Researcher: The binder covers a stretch of sheet, neighbouring loops and an acidic helix on a bacterial glyoxalase/fosfomycin resistance/dioxygenase domain-containing protein.

The target sequence is: MKLTPNMMVENVNSTLEYYTAQLGFELVMAVPQDSREVLFEFNRERPLVYAMVKKDGAELMFQTRESLMEDVPAFTGQSIGSSVTFYMETDDLDGIFQKLGPSVDVVKKPETTWYGMREFYIRDLNGYILGFGQRA

The starting minibinder, our first parent sequence, is: SDERLRELIELAARVIEQVERRFGPLDDVRVRIDAGRDDDGSQPSISLELSLPDGSRVFVDLWFSSNDRLRLRPFYRPRRRR

Predicted structure:
């Protein structure tokens, strides 16, 4: 069994831009809003309804509110964001943090915990909380 | 209907071509077709499993939504590692 979060987002293009530019994710596949085809490269001028991204062992999917509600009507009326964190371990925590642009919402700055983890947390453009950790 | 099934088959063929254009000749193509029924309870659907040369796979589901709109959803599975 493998877990791949499918995250409801306001805009797939801006979410994809954020995750690739700020966090080093790469696009795997996307579906444009205006056609029935599979794309393998990001074109900012084509509105997307769905995208799948990866970085190392982390894989995420993004889908627009309207499209996800059509697939899973139980999402009707749900707010974007979640009461969970997505926690990722990395071998280069300081490198990820140093590359963050000034507009990124850092919820908790890098800090070494009493149990020996160096960690920081951000809130993405949609309100999802991402944690990053490295064994100190 | 037969026309809806034809639509899905034609889309499936285009999707296979798109994947082959990006990744080269596929190692395997598996197609599952559910033809559906003419009554209101079921519509046709197609599921593709495309094996890429590097051992990864692309799955593509093609179906009609409750709003009678043709839908397409790809999904990628990386090569399994130990």
């Amino acid at each position: 069994m493998k877990l791949t979060p499918n995250m409801m987002v306001e805009n797939v293009n801006s979410t994809l831009e954020y995750y690739t530019a700020q966090l080093g994710f790469e696009l795997v596949m996307a579906v444009p809003q205006d056609s029935r085809e599979v794309l393998f490269e990001f074109n900012r001028e084509r509105p997307l309804v769905y995208a799948m991204v990866k970085k190392d062992g982390a894989e995420l999917m993004f889908q627009t509110r309207e499209s996800l509600m059509e697939d899973v009507p139980a999402f009707t009326g749900q707010s974007i964001g979640s009461s969970v964190t997505f926690y990722m371990e990395t071998d280069d925590l300081d490198g990820i943090f140093q590359k963050l642009g000034p507009s990124v919402d850092v919820v908790k700055k890098p800090e070494t915990t009493w149990y020996g983890m160096r960690e920081f947390y951000i809130r993405d453009l949609n309100g999802y909380i991402l944690g990053f950790g490295q064994r100190a | 209907s037969d026309e809806r099934l034809r639509e899905l088959i034609e889309l499936a063929a285009r999707v296979i071509e798109q994947v082959e254009r990006r990744f080269g000749p596929l190692d395997d193509v598996r197609v599952r077709i559910d033809a559906g029924r003419d009554d209101d309870g079921s519509q046709p659907s197609i599921s593709l499993e495309l094996s890429l040369p590097d051992g990864s796979r692309v799955f593509v589901d093609l179906w009609f939504s409750s709003n009678d709109r043709l839908r397409l959803r790809p999904f990628y599975r990386p090569r399994r590692r130990r």

Modeller: All structures and binding effects here are computed, not measured, and may be mistaken. The binder's fourth strand lies across target Met29, Val31, Tyr50 and Met52. Its first helix meets the target loop around Val38 and Phe40, while binder Ser65, Arg69 and Arg71 face target Glu70.

Researcher: Does the variant with Pro25 to Ala, Ser51 to Thr, Trp63 to Arg and Asn67 to Lys improve binding?

Modeller: No, it is a large predicted regression, with no reliable placement on the target. In the parent, binder Trp63 and Asn67 only graze target Asp71 and Glu70, and the other two make no steady contact, so the contacts don't explain it.

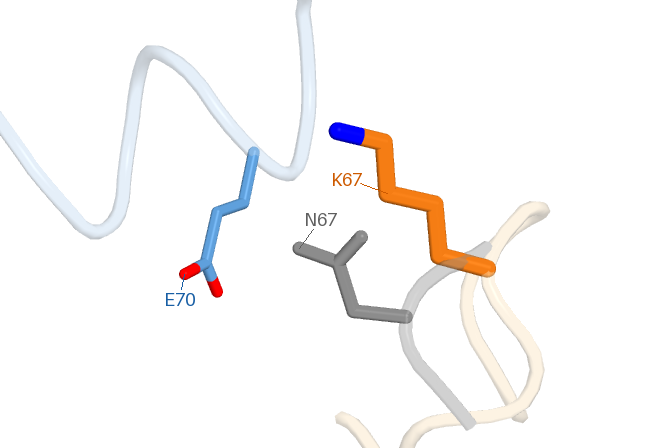
Asn67 to Lys near target Glu70, with the old side chain gray, the new one orange and target residues blue. These views use one predicted model apiece and draw its polar contacts as dashes; a bond that most other predictions lack is treated as absent in the text.

Researcher: If the binder carried Val15 to Thr and Val58 to Ser, would binding get stronger?

Modeller: No, it is predicted to weaken greatly, leaving the binding mode uncertain. Binder Val58 rests against target Met29, and Val15 brushes target Val38. Both mutations put hydroxyls beside nonpolar groups, which may be the cost.

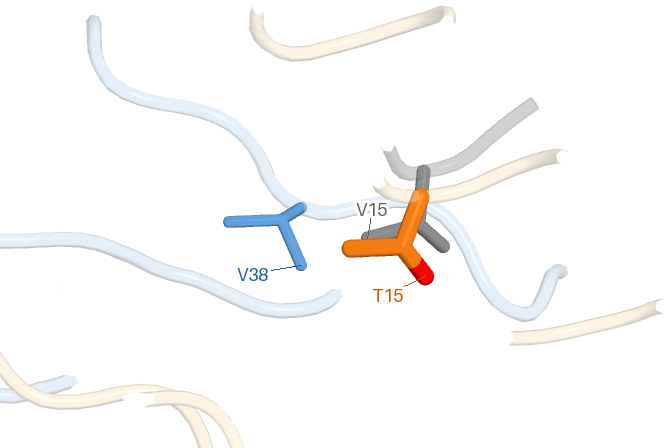
Val15 to Thr, with target Val38.

Researcher: What do Ser65 to Asp and Asn67 to Asp do to the strength of the complex?

Modeller: They weaken it in the prediction, and no dependable pose emerges. Binder Ser65 hydrogen-bonds to target Glu70, with Asn67 close by. New carboxylates there would probably repel that glutamate.

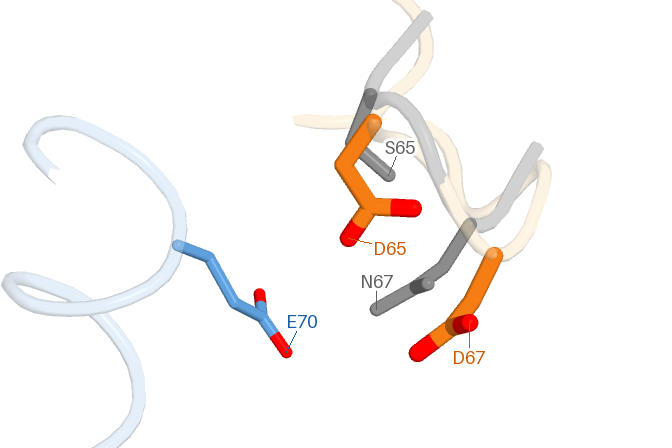
Ser65 to Asp and Asn67 to Asp, with target Glu70.

Researcher: Are Phe23 to Glu, Ser65 to Arg, Phe75 to Trp and Tyr76 to Trp together an improvement?

Modeller: No, predicted binding is far worse, and the placement is unresolved. The round alters binder contacts with target Phe40, Glu70 and the patch around Met52 all at once, so no single mutation can be blamed.

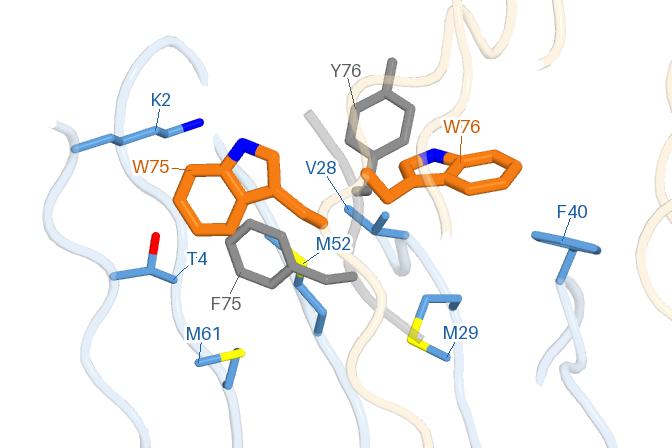
Tyr76 to Trp and Phe75 to Trp, with target residues including Thr4, Val28, Met52 and Met61.

Researcher: Would Gln18 to Ala with Leu70 to Arg make binding stronger?

Modeller: No, it is expected to be much weaker, with no trustworthy pose. Binder Gln18 hydrogen-bonds to the backbone of target Val38, which an alanine side chain cannot do. Binder Leu70 lies against target Arg36, where another arginine might be repelled.

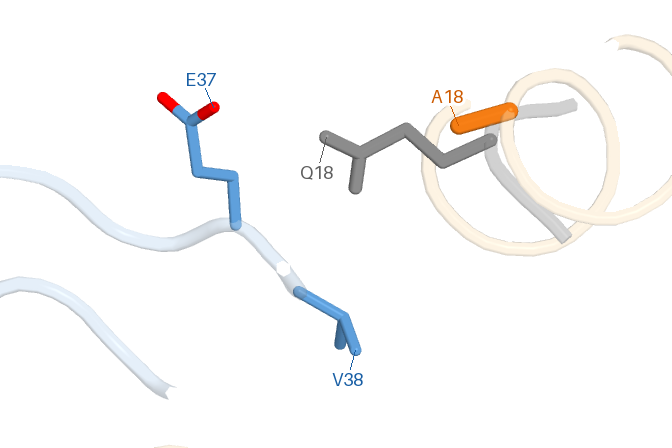
Gln18 to Ala laid onto the parent's pose, with target Glu37 and Val38.

Researcher: What do Phe23 to Ser and Arg77 to Val do to the complex?

Modeller: They are predicted to weaken it, and the arrangement becomes uncertain. Binder Arg77 hardly reaches target Lys2, whereas Phe23 sits against target Phe40. Losing that aromatic pairing is a plausible cause, though not an isolated one.

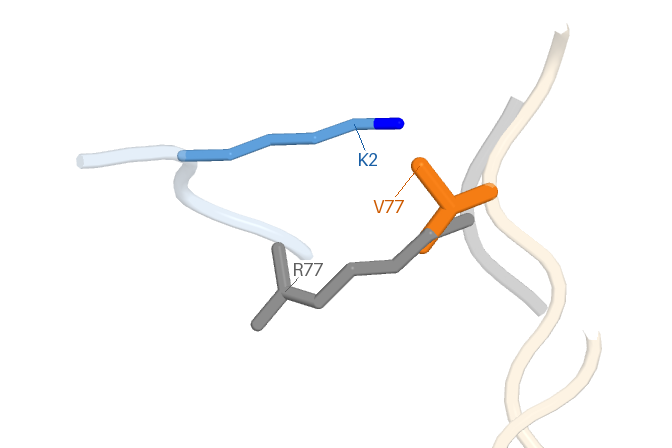
Arg77 to Val, with target Lys2.

Researcher: Does Phe75 to Leu with Arg77 to Ile improve binding?

Modeller: No, it is a modelled regression, again without a settled pose. Binder Phe75 covers target Thr4, Met52 and Met61. Leucine may fit there less well, but this round and the previous one both remove binder Arg77, which could also matter.

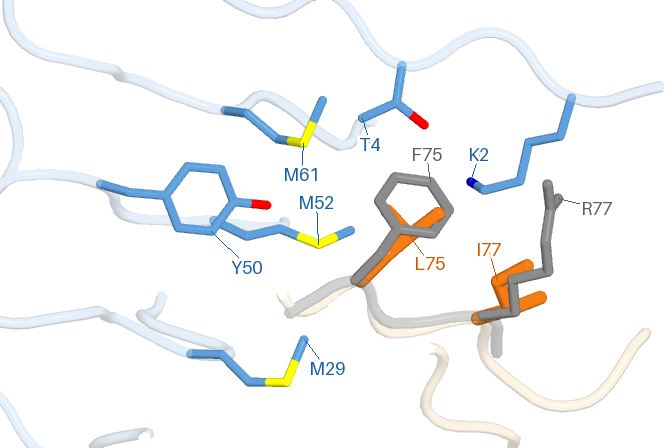
Phe75 to Leu and Arg77 to Ile, with target Lys2, Thr4, Met52 and Met61.

Researcher: With Arg71 to Lys and Phe75 to Tyr, would binding get stronger?

Modeller: Yes, it is predicted to, and this becomes the parent sequence. Binder Lys71 keeps arginine's hydrogen bond to target Ser67 and salt bridges to Glu70 and Asp71. Binder Tyr75 only skims target Met29, Tyr50 and Met52, a looser fit than phenylalanine's, so the contacts don't account for the gain.

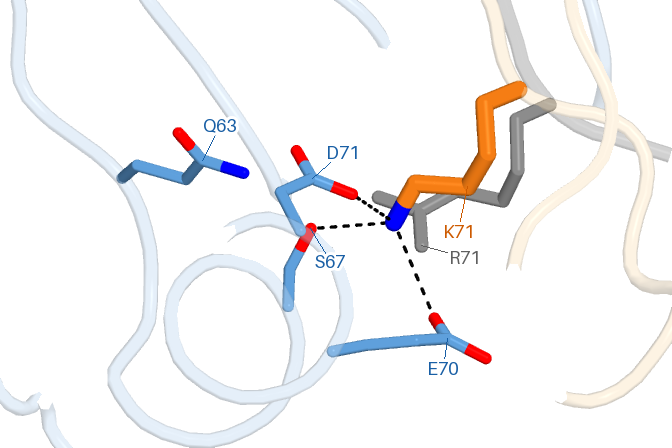
Arg71 to Lys, with target Ser67, Glu70 and Asp71.

Researcher: What is the effect of Asp61 to Asn with Lys71 to Arg?

Modeller: The predicted complex weakens. Binder position 61 has no steady target contact either way, and arginine keeps lysine's partners. Together with the previous round, this hints that lysine suits binder position 71 better, but neither round changes it alone.

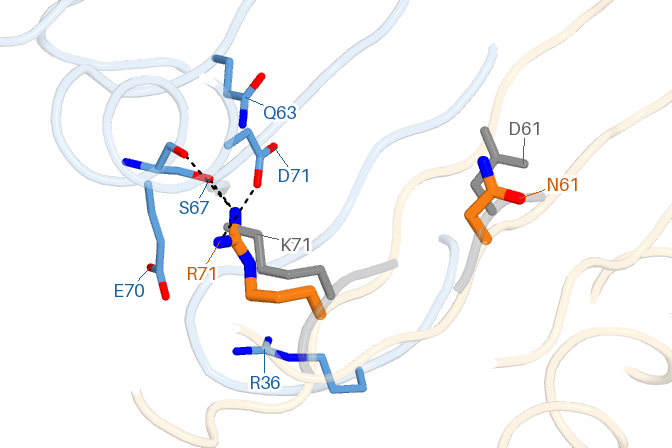
Lys71 to Arg and Asp61 to Asn, with target residues including Arg36, Glu70 and Asp71.

Researcher: Is Leu72 to Lys with Tyr76 to Met an improvement?

Modeller: No, it is a large computed regression, with no credible placement. Binder Leu72 nestles against target Arg36 and Val38, and Tyr76 against target Val28. Lysine would bring positive charge near that arginine, and methionine gives up a ring; either could hurt.

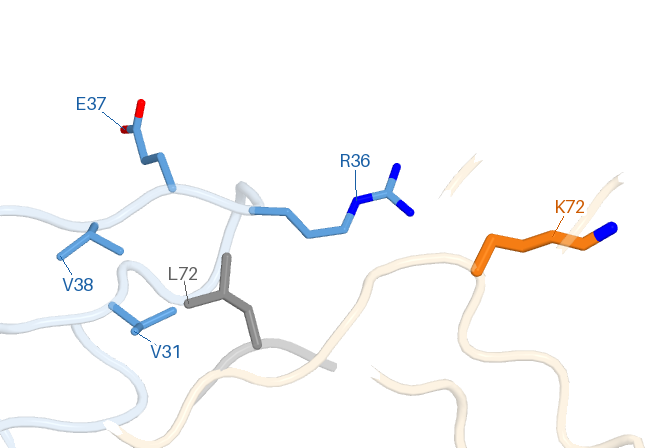
Leu72 to Lys laid onto the parent's pose, with target Val31, Arg36 and Val38.

Researcher: Would Arg22 to Glu, Ser65 to Arg, Pro74 to Gly and Arg81 to Glu strengthen binding?

Modeller: No, predicted binding falls sharply, and the pose is undetermined. Binder Pro74 fits among target Met29, Val31, Val38 and Tyr50, and glycine would lose that ring and loosen the strand. The round also replaces the binder side chains meeting target Phe40 and Glu70 at positions 22 and 65, so the cause may be shared.

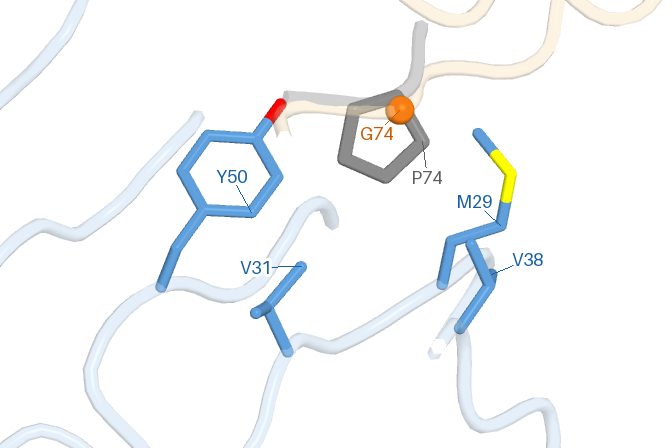
Pro74 to Gly laid onto the parent's pose, with target Met29, Val31, Val38 and Tyr50.

Researcher: What do Val15 to Pro, Val19 to Thr, Lys71 to Leu and Arg81 to Ala do?

Modeller: They weaken the modelled complex. Binder Leu71 loses lysine's hydrogen bond and salt bridges, and proline may strain the binder's helix. Those costs apparently outweigh closer contact from binder Thr19 to target Phe40 and binder Tyr76 to target Met29.

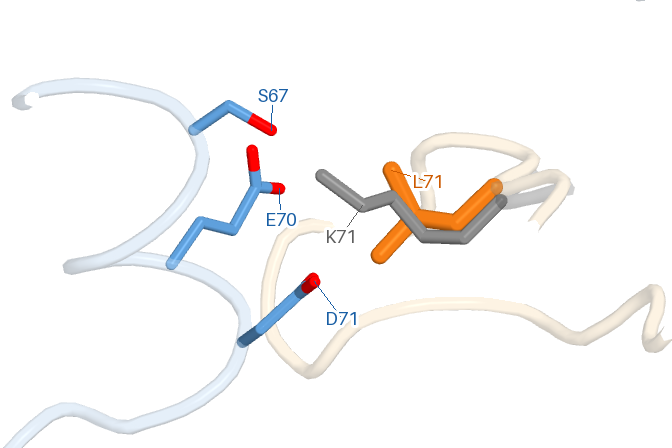
Lys71 to Leu, with target Ser67, Glu70 and Asp71.

Researcher: Does Tyr75 to Arg with Pro78 to Gly improve binding?

Modeller: Yes, it is a predicted improvement and the new parent sequence. Binder Arg75 keeps tyrosine's light contacts and grazes target Met61 too, while Gly78 gives up faint contacts with target Lys2 and Glu59. Binder Leu72 now meets target Val31. Perhaps the strand settles differently, but the contacts offer little explanation.

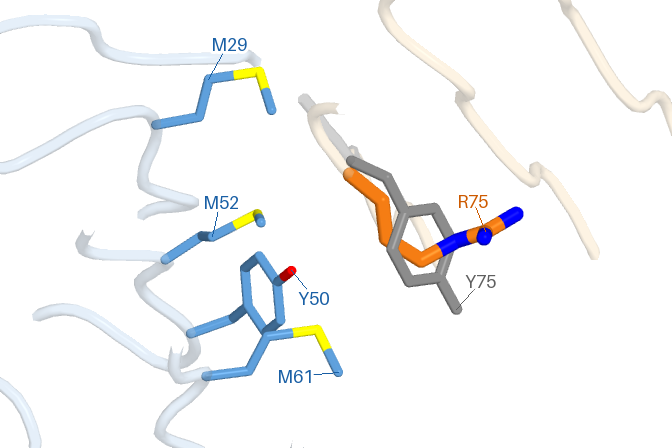
Tyr75 to Arg, with target Met29, Tyr50, Met52 and Met61.

Researcher: If the binder carried Val19 to Tyr and Arg81 to Asp, would it bind more strongly?

Modeller: No, it is expected to bind far more weakly, with no reliable pose. Binder Val19 just reaches target Phe40, and Arg81 has no steady contact. A bulky tyrosine might disturb how the helix sits.

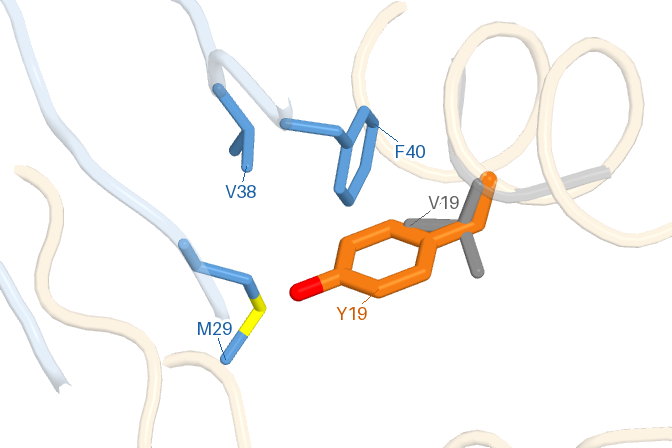
Val19 to Tyr laid onto the parent's pose, with target Met29, Val38 and Phe40.

Researcher: What do Arg22 to His, Ser51 to Leu, Arg75 to Tyr and Tyr76 to Trp do to the complex?

Modeller: They strengthen it in the prediction, so this becomes the parent sequence. Binder Tyr75 now hydrogen-bonds to target Thr4 and lies against Met52 and Met61. Binder Trp76 keeps target Val28 and Met52 and adds Lys54. Binder His22 retains target Phe40, Leu51 makes no steady contact, and Arg73 trades polar bonds to target Gln63 and Asp71 for contact with Met61. Fuller coverage of the sheet may explain the gain, though no mutation is isolated.

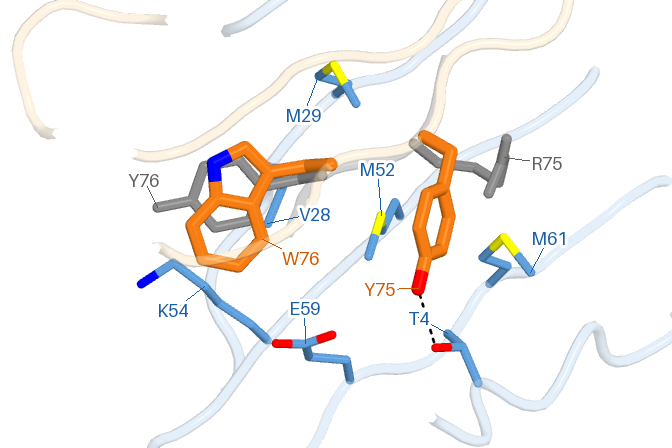
Tyr76 to Trp and Arg75 to Tyr, with target Thr4, Val28, Met52, Lys54 and Met61.

Researcher: Is Arg57 to Ile with Leu70 to Val an improvement?

Modeller: No, predicted binding is about the same, so the parent stays. Binder Val70 rests against target Arg36 as leucine does, and binder position 57 has no steady contact either way.

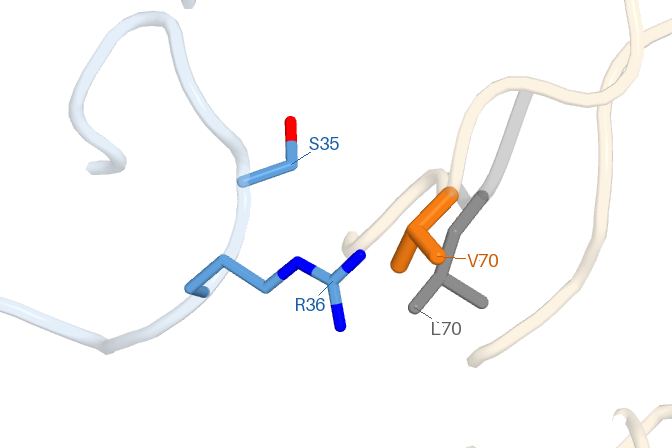
Leu70 to Val, with target Ser35 and Arg36.

Researcher: Would Trp63 to Phe, Arg69 to Ala, Arg73 to Tyr and Tyr75 to Phe make binding stronger?

Modeller: No, the prediction is much weaker. Binder Phe63 loses contact with target Asp71, Ala69 loses the salt bridge to target Glu70, and Phe75 loses the hydrogen bond to target Thr4. Binder Tyr73 leaves target Tyr50 and Met61 to hydrogen-bond with Gln63 and Asp71, which seemingly fails to compensate.

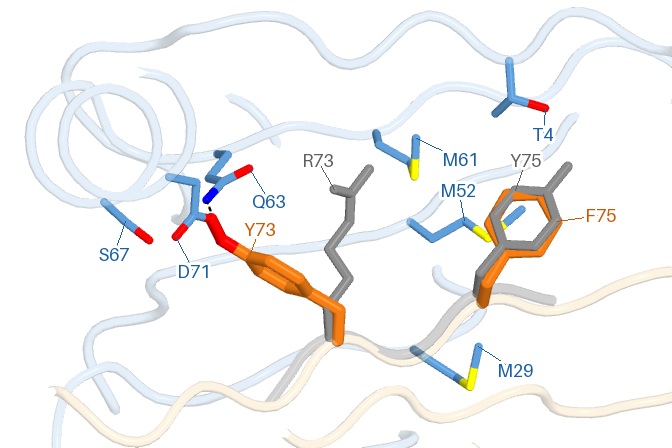
Tyr75 to Phe and Arg73 to Tyr, with target Thr4, Met61, Gln63 and Asp71.

Researcher: What do Val19 to Tyr and Trp76 to Leu do to the complex?

Modeller: They greatly weaken it in the model. Binder Tyr19 gains contact with target Val38 and Phe40, and Leu76 swaps target Lys54 for Met29. But binder Val58, Trp63 and Arg73 lose contact with target Met29, Asp71 and Met61 respectively, suggesting a wider shift. Both rounds containing Tyr19 fare badly, making it a suspect.

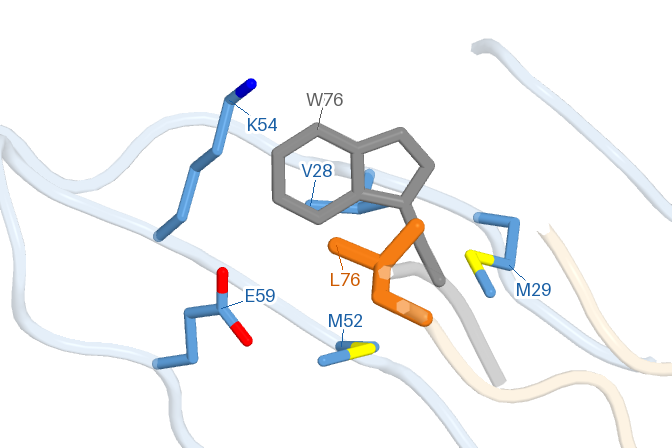
Trp76 to Leu, with target Val28, Met29, Met52 and Lys54.

Researcher: Which design is best overall?

Modeller: The parent sequence carrying Arg22 to His, Ser51 to Leu, Arg71 to Lys, Phe75 to Tyr, Tyr76 to Trp and Pro78 to Gly. It is predicted to bind far better than the start, with a confidently modelled interface.

Its sequence is: SDERLRELIELAARVIEQVERHFGPLDDVRVRIDAGRDDDGSQPSISLELLLPDGSRVFVDLWFSSNDRLKLRPYWRGRRRR

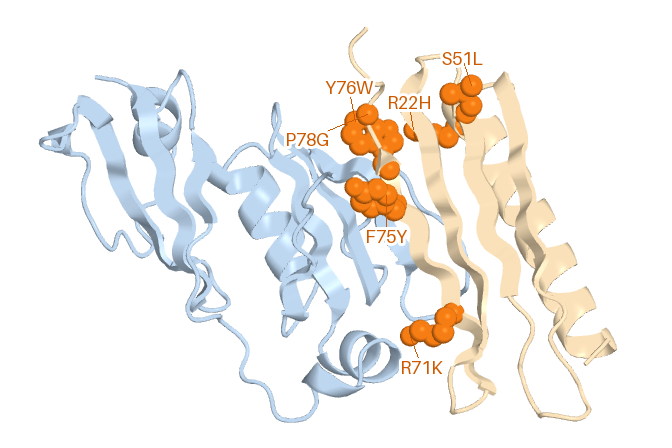
The whole final complex, with the target pale blue, the binder pale orange and side chains that differ from the start as orange spheres.

Researcher: What does this target want from a binder?

Modeller: The predictions favor a strand that covers the target's nonpolar patch: Leu72 beside target Val38, Pro74 against target Met29 and Tyr50, and Tyr75 and Trp76 over target Met52, with Tyr75 bonding to target Thr4. Binder position 75 has some latitude, since arginine also appears in an improved design.

At target Glu70 and Asp71, they favor binder Arg69 and Lys71, with a small hydrogen-bonding Ser65. At the target loop, they favor binder Gln18 bonding to the Val38 backbone, rings at binder positions 22 and 23 against Phe40, and leucine or valine at binder position 70 against Arg36.

Since every round combines mutations, the cautions are inferences: avoid acids facing target Glu70, positive charges beside target Arg36, a bulky ring at binder position 19, and stripping the nonpolar side chains from binder positions 23, 58 and 74.